# Designing a minibinder against a Calothrix phage tail assembly protein

A helix-borne tyrosine, offering both an aromatic face and a hydrogen-bonding hydroxyl, marks this site on a phage tail assembly protein from an unclassified Calothrix. The sequence used may be just one domain. All structures and binding effects described here come from computation, and none has been measured.

Target: MLTTEFEFTLPRGLMDEERVIHRHGVMRLATAKDEIIVQKDRRTQDSPAYGTLVMFSQVILKLGNLSQITPEQLENLFSFDLSYLREFYDRINQQGNAQIPVICPSCNHKFRQELMLSGEL

Starting 70-residue minibinder: GPPPAEMSFEEAEALLDRMLDRGDLSRRTLERVIEAFQGFVDRNAGEPRSSNVFQATAFIRVLERELARN

That tyrosine is the target's Tyr84. Phe80, Glu87, Phe88, Arg91 and Ile92 lie along the same helical stretch, with a strand (Phe6 to Thr9) and the loop residues Pro11 and Arg12 nearby. The binder meets this surface mainly with helix 3, supported by helix 1. Every swap is made in the binder, and each variant is built from and compared with the current lead, initially the starting design.

## E13Q, D17L and A58D

The binder's Glu13 grazes target Thr9, its Asp17 forms a salt bridge with Arg23, and its Ala58 nestles among Tyr84, Glu87 and Phe88. Predicted affinity is lower with these swaps, and the model cannot place the variant reliably. Leucine cannot keep the salt bridge, and aspartate brings negative charge beside target Glu87, so either could contribute.

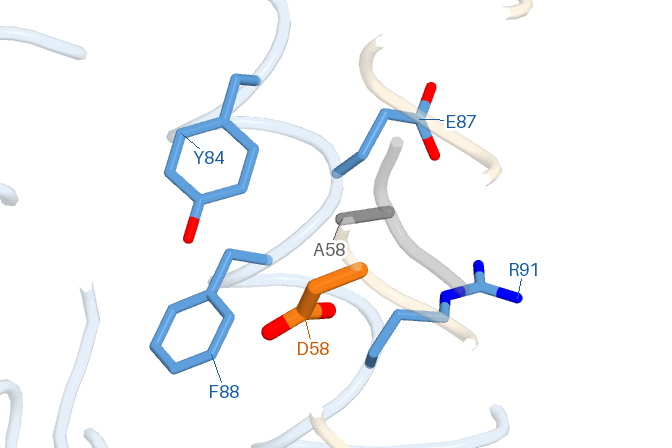
A58D is overlaid on the lead's pose near Tyr84, Glu87 and Phe88, with the old side chain gray, the new one orange and target residues blue. Throughout, dashed lines are the polar contacts of just the one model drawn; only those that persist from model to model count as bonds in the text.

## R49V, S51M and L63Q

The binder's loop residue Arg49 brushes target Thr3, Phe6 and Ile92. On helix 3, Ser51 hydrogen-bonds to the target's Glu7 backbone, and Leu63 rests against its Phe80. This variant underperforms in silico, with no dependable binding mode. Methionine may crowd the strand, or glutamine may be too polar for the aromatic ring.

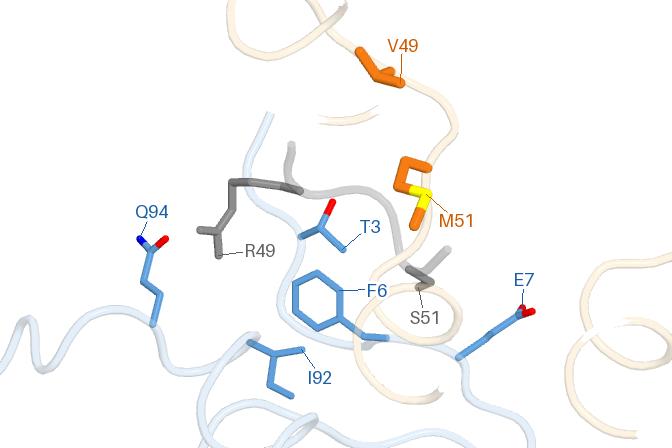
R49V and S51M are overlaid on the lead's pose beside target Thr3, Phe6, Glu7 and Ile92.

## L25M

Leu25 lies in a binder loop and has no lasting contact with the target. Methionine here is predicted to weaken binding, leaving the docking uncertain. Interface contacts do not explain this, though an effect on the binder's own fold is possible.

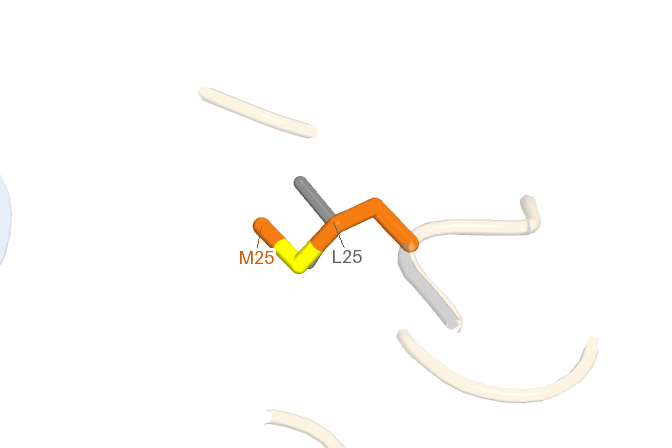
L25M is overlaid on the lead's pose, with no target residue near enough to draw.

## G46D, F54P and T57I

Binder Gly46 sits in a loop clear of the target, while Phe54 fits among target Phe6, Phe88, Arg91 and Ile92, and Thr57 leans on Arg91. The modelled interface deteriorates, and no clear arrangement emerges. Proline is the likeliest cause, since it removes the aromatic ring and tends to disrupt helices, but its effect is not isolated.

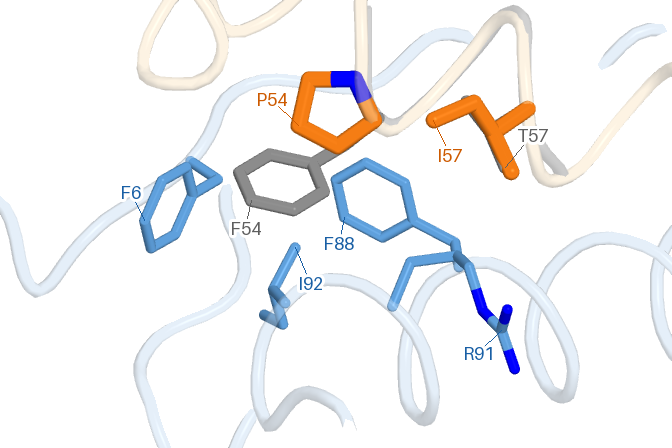
F54P and T57I are overlaid on the lead's pose near target Phe6, Phe88, Arg91 and Ile92.

## R49T, A58N and R61N

Alongside Arg49's light contacts and Ala58's snug seat, these swaps replace binder Arg61, which pairs with target Glu87 but lies near the like-charged Arg91. The variant has lower predicted affinity and no trustworthy placement. Losing the ion pair may matter, as may pressing a polar amide against target Tyr84 and Phe88.

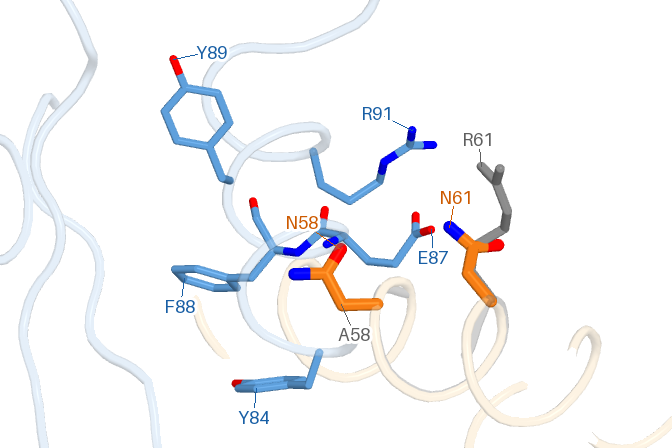
A58N and R61N are overlaid on the lead's pose near target Tyr84, Glu87, Phe88 and Arg91.

## S51A, A58V and V62M

Binder Ser51 holds the target strand at Glu7, Ala58 faces Tyr84, Glu87 and Phe88, and Val62 touches Phe80, Ser83, Tyr84 and Glu87. Predicted affinity is about unchanged, so the current lead stays.

The binder shifts. Ala51 leaves the strand, Val58 additionally reaches target Arg91, and Met62 keeps valine's partners. Binder Asp21 gains a salt bridge with target Arg12, while Phe54 loses target Phe6 and Gln55 loses Phe8 and Phe88. The gains and losses appear to cancel.

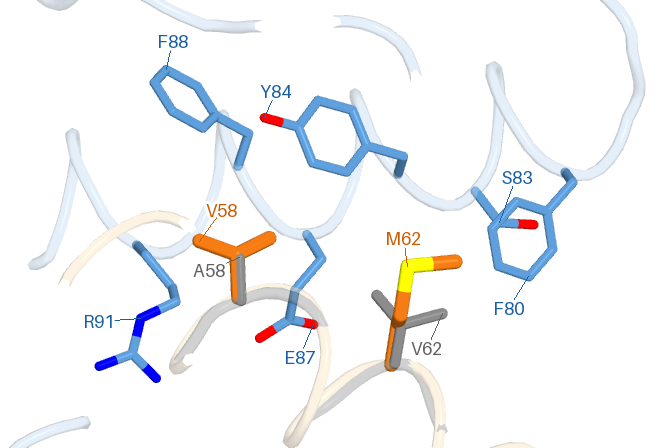
V62M and A58V appear with the old binder overlaid on the new pose, near target Phe80, Tyr84, Glu87 and Phe88.

## L20M, A58R and V62L

Leu20, on binder helix 1, contacts target Pro11, Arg12 and Phe80, while Ala58 and Val62 both sit against Tyr84 and Glu87. Together the swaps are predicted to weaken binding, and the complex is poorly defined. Arginine could in principle pair with Glu87, but probably lacks room where alanine sat.

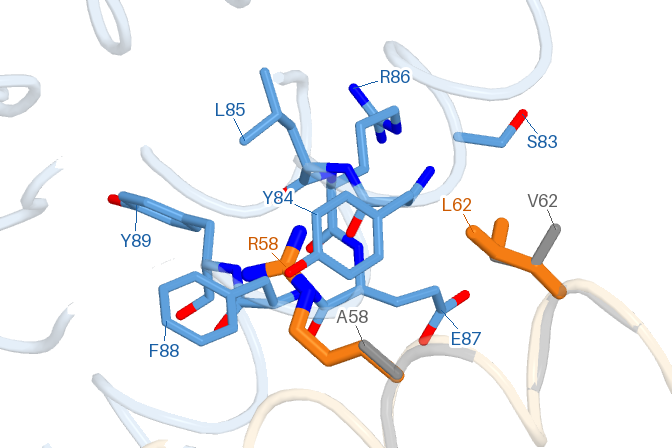
V62L and A58R are overlaid on the lead's pose near target Ser83, Tyr84, Glu87 and Phe88.

## S51L, F54A and F59W

Binder Ser51 bonds to the target strand, Phe54 occupies the hydrophobic patch around Phe88, and Phe59 lies against Pro11 and Tyr84. In silico the variant underperforms and finds no convincing fit. Alanine would leave the patch largely uncovered, while leucine and tryptophan add bulk, so the cause remains ambiguous.

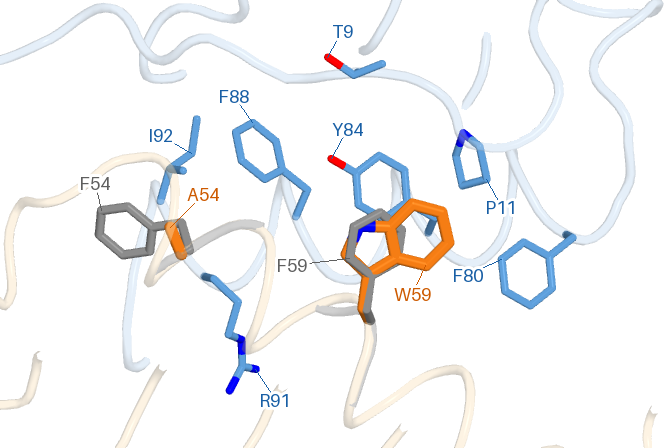
F59W and F54A are overlaid on the lead's pose near target Pro11, Tyr84, Phe88 and Ile92.

## E13V, A58H and V62T

Binder Glu13 only skims target Thr9, whereas Ala58 and Val62 press on the helix bearing Tyr84. Predicted affinity is lower, with no reliable structure for the complex. Histidine may be too large, and threonine, though shaped like valine, puts a hydroxyl into a partly aromatic contact.

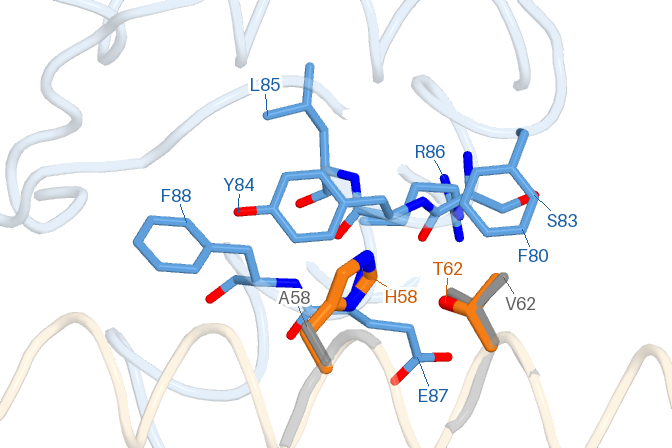
A58H and V62T are overlaid on the lead's pose near target Phe80, Tyr84, Glu87 and Phe88.

## A58D

Here the binder's Ala58, enclosed by target Tyr84, Glu87 and Phe88, changes alone. The modelled interface deteriorates, and the binder's position becomes uncertain. This swap is therefore enough to do harm without E13Q or D17L, probably by partly burying a carboxylate next to Glu87.

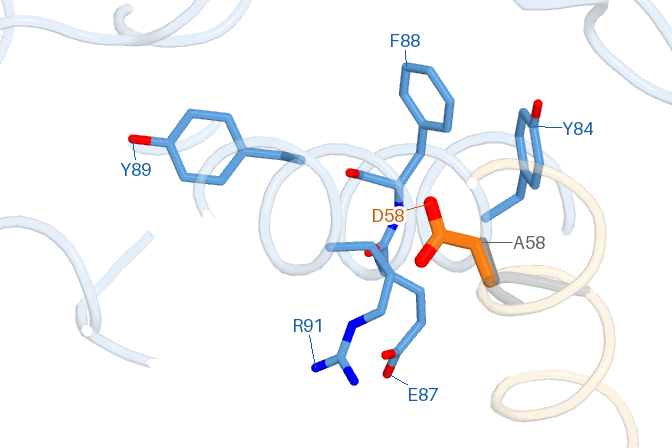
A58D is overlaid on the lead's pose beside target Tyr84, Glu87, Phe88 and Arg91.

## V62L

The binder's Val62 sits between target Phe80, Ser83, Tyr84 and Glu87. Leucine alone lowers predicted affinity and yields no settled docking. Size is an incomplete explanation, because methionine was accommodated, albeit with other swaps and a shifted binder. Leucine's branched end may fit less readily than a flexible, unbranched chain.

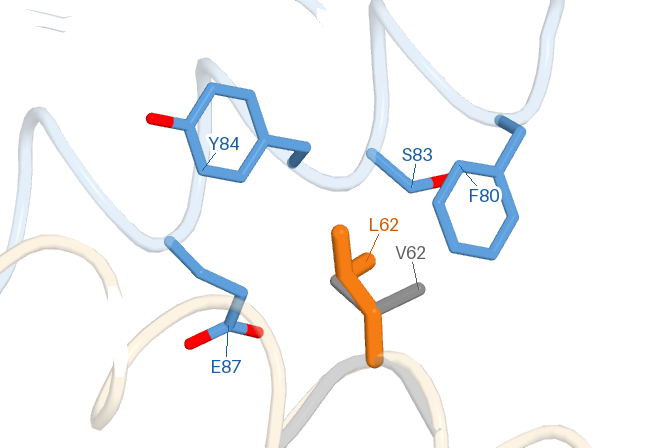
V62L is overlaid on the lead's pose among target Phe80, Ser83, Tyr84 and Glu87.

## F54W

Binder Phe54 spans target Phe6, Phe88, Arg91 and Ile92. Tryptophan in its place underperforms in silico, without a credible bound arrangement. Aromatic character is evidently not enough, and the patch may suit a single ring better than a fused pair.

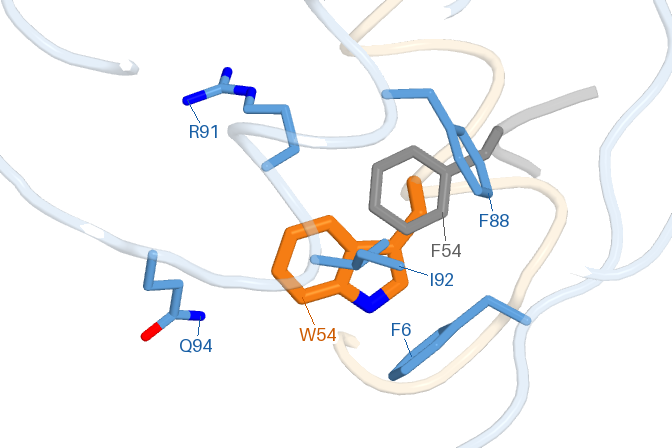
F54W is shown with target Phe6, Phe88, Arg91 and Ile92.

## R65H

Near the end of helix 3, binder Arg65 forms a salt bridge with target Glu87. With histidine, predicted affinity holds roughly level, and the current lead is kept. His65 makes no persistent contact, and binder Arg61 also loses its bridge to Glu87. These ion pairs seem to add little, perhaps because water competes for them.

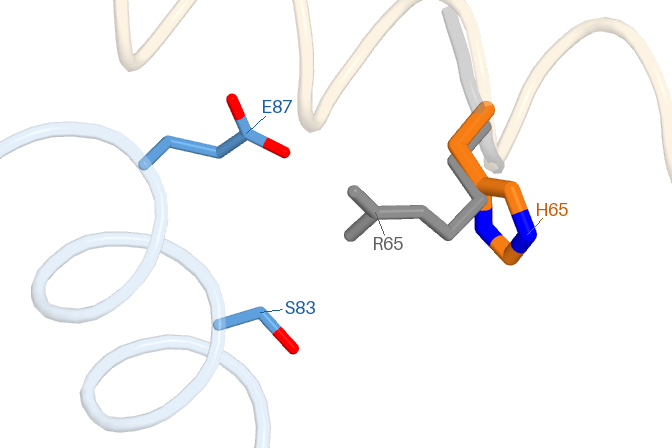
R65H is shown with target Ser83 and Glu87.

## S51V

The binder's Ser51 lies against target Glu7 and hydrogen-bonds to its backbone. Valine is predicted to weaken binding, and the model settles on no placement. Alanine also lacks the hydroxyl yet was tolerated in combination, so bulk near the strand is the likelier problem. That would also fit the methionine and leucine variants.

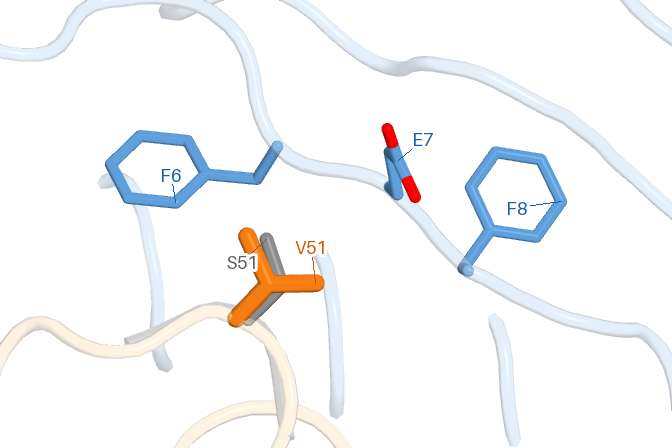
S51V is overlaid on the lead's pose beside target Phe6, Glu7 and Phe8.

## F59L

Binder Phe59 touches both Pro11 and Tyr84 of the target. Predicted affinity is far higher with leucine, and this variant becomes the current lead. Leu59 keeps the Tyr84 contact and gives up Pro11, so added contacts do not explain the gain. A smaller, helix-favoring side chain may let helix 3 seat with less strain.

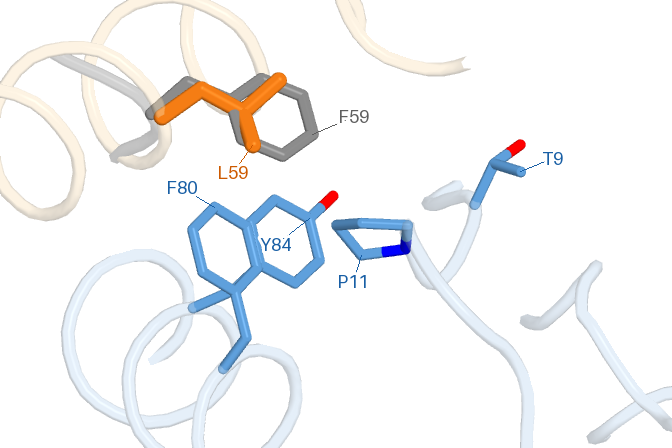
F59L is shown with target Thr9, Pro11, Phe80 and Tyr84.

## T57Y, A58F and R61K

In the current lead, binder Thr57 rests on target Arg91, Ala58 faces Tyr84, Glu87 and Phe88, and Arg61 touches Glu87 close to Arg91. The modelled interface deteriorates sharply.

Tyr57 loses touch with the target, Phe58 adds Arg91 to alanine's partners, and Lys61 keeps arginine's neighbors. The binder moves, gaining contacts from its Leu16, Asp21 and Gln55 to target Phe80, Arg12 and Tyr84, respectively. It loses the links from its Asp17, Leu20 and Ser51 to target Arg23, Pro11 and Glu7. The ring at 58 may lever the helix out of position, though all three swaps could contribute.

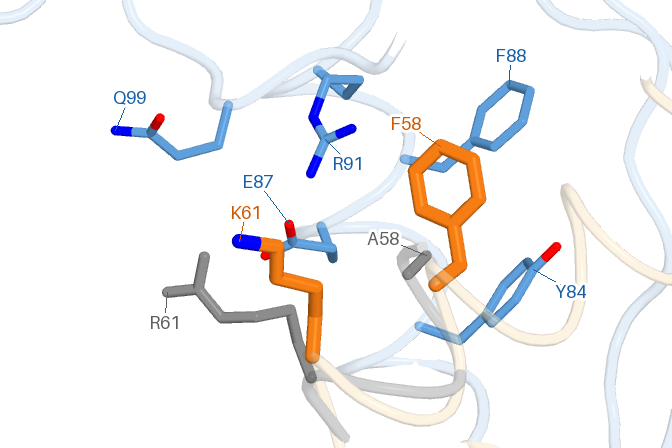
A58F and R61K are shown with target Tyr84, Glu87, Phe88 and Arg91.

## N52D, A56S and T57V

Binder Asn52 and Ala56 make no sustained target contact, and Thr57 leans on target Arg91. This variant outperforms the current lead in silico and replaces it, carrying F59L along.

Asp52 and Ser56 stay clear of the target, Val57 keeps the Arg91 contact, and binder Arg49 gains a hydrogen bond to the target's Thr3 backbone. Valine may suit the nonpolar stem of Arg91, and aspartate may stabilize the start of helix 3, but no swap can be credited individually.

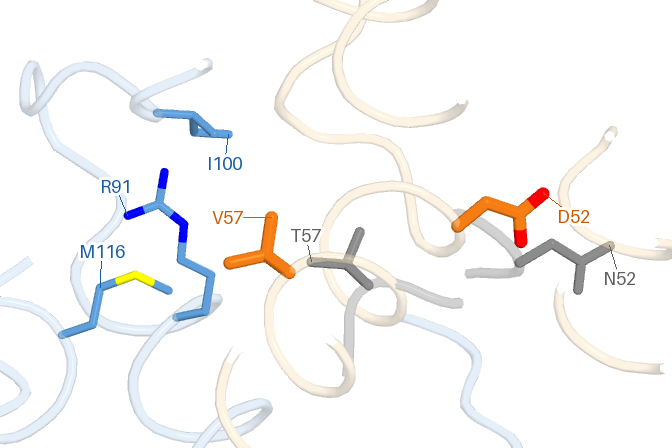
T57V and N52D are shown with target Arg91, Ile100 and Met116.

## L16M

The binder's Leu16 now makes only glancing contact with target Pro11. Methionine leaves predicted affinity essentially the same and is not carried forward. Met16 sits more firmly against Pro11, but binder Arg49 loses its bond to target Thr3, perhaps offsetting the gain.

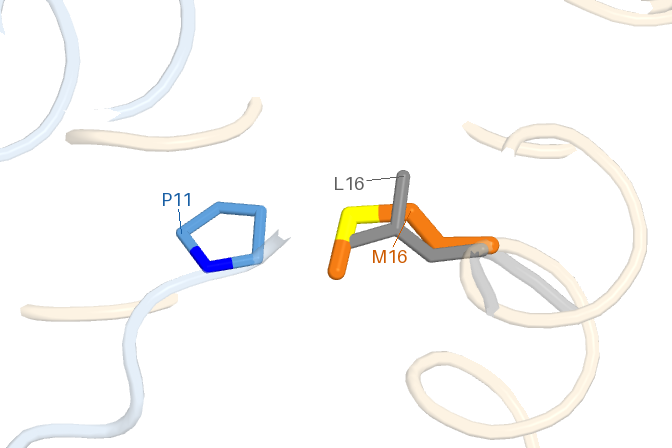
L16M is shown beside target Pro11.

## Q55F

Binder Gln55 hydrogen-bonds to the target's Glu7 and Thr9 backbone and to Tyr84, while lying against Phe8 and Phe88. Phenylalanine is predicted to weaken binding greatly, and no reliable complex remains. Despite the aromatic surroundings, this position probably needs an amide, since a ring would leave those polar groups without their partner.

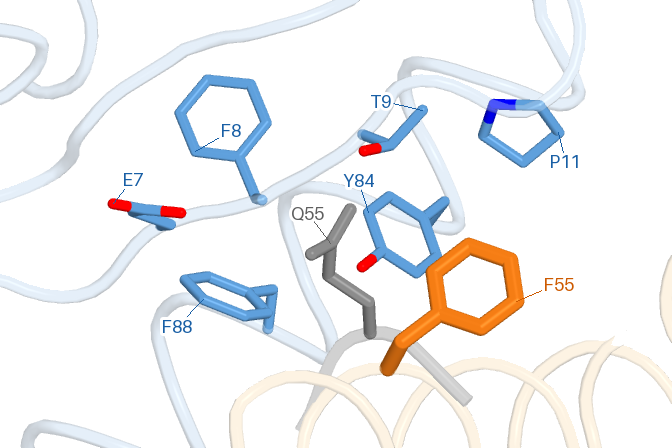
Q55F is shown with target Glu7, Phe8, Thr9, Tyr84 and Phe88.

## What this target wants from a binder

The best design carries N52D, A56S, T57V and F59L. Its predicted affinity is far higher than the starting design's, and its interface is modelled with confidence.

Final sequence: GPPPAEMSFEEAEALLDRMLDRGDLSRRTLERVIEAFQGFVDRNAGEPRSSDVFQSVALIRVLERELARN

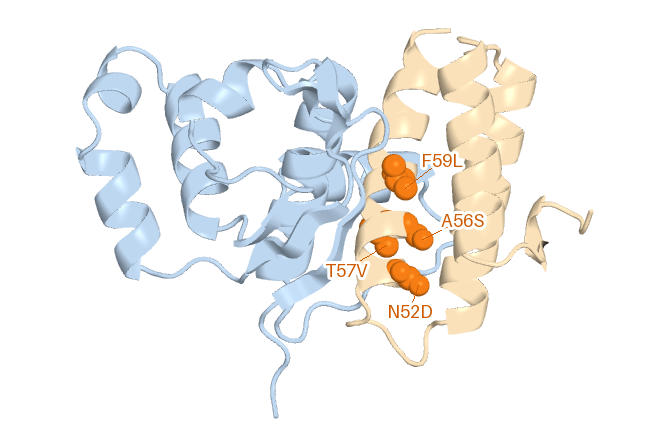
The final complex is shown with the target pale blue, the binder pale orange and the side chains that differ from the start as orange spheres.

The predictions favor a closely fitted helix 3. Keep binder Gln55 to link the target strand with Tyr84, Phe54 to cover the patch around Phe88, and a small residue such as Ser51 beside Glu7. Against the target helix, they favor alanine at 58, leucine at 59 and valine at 62, with Leu63 covering Phe80. The Asp52, Ser56 and Val57 set is supported only as a group.

Binder Leu20 and Asp17 supply contacts to target Pro11, Arg12 and Arg23, and Arg49 reaches Leu2, Thr3 and Gln95, though none was tested alone. The salt bridges to Glu87 look more dispensable.

The modelled results argue against charge or large side chains at binder position 58, bulk at 51, tryptophan at 54, phenylalanine at 55 and leucine at 62. On this surface, fit appears to matter more than size: the largest predicted gain comes from making a side chain smaller.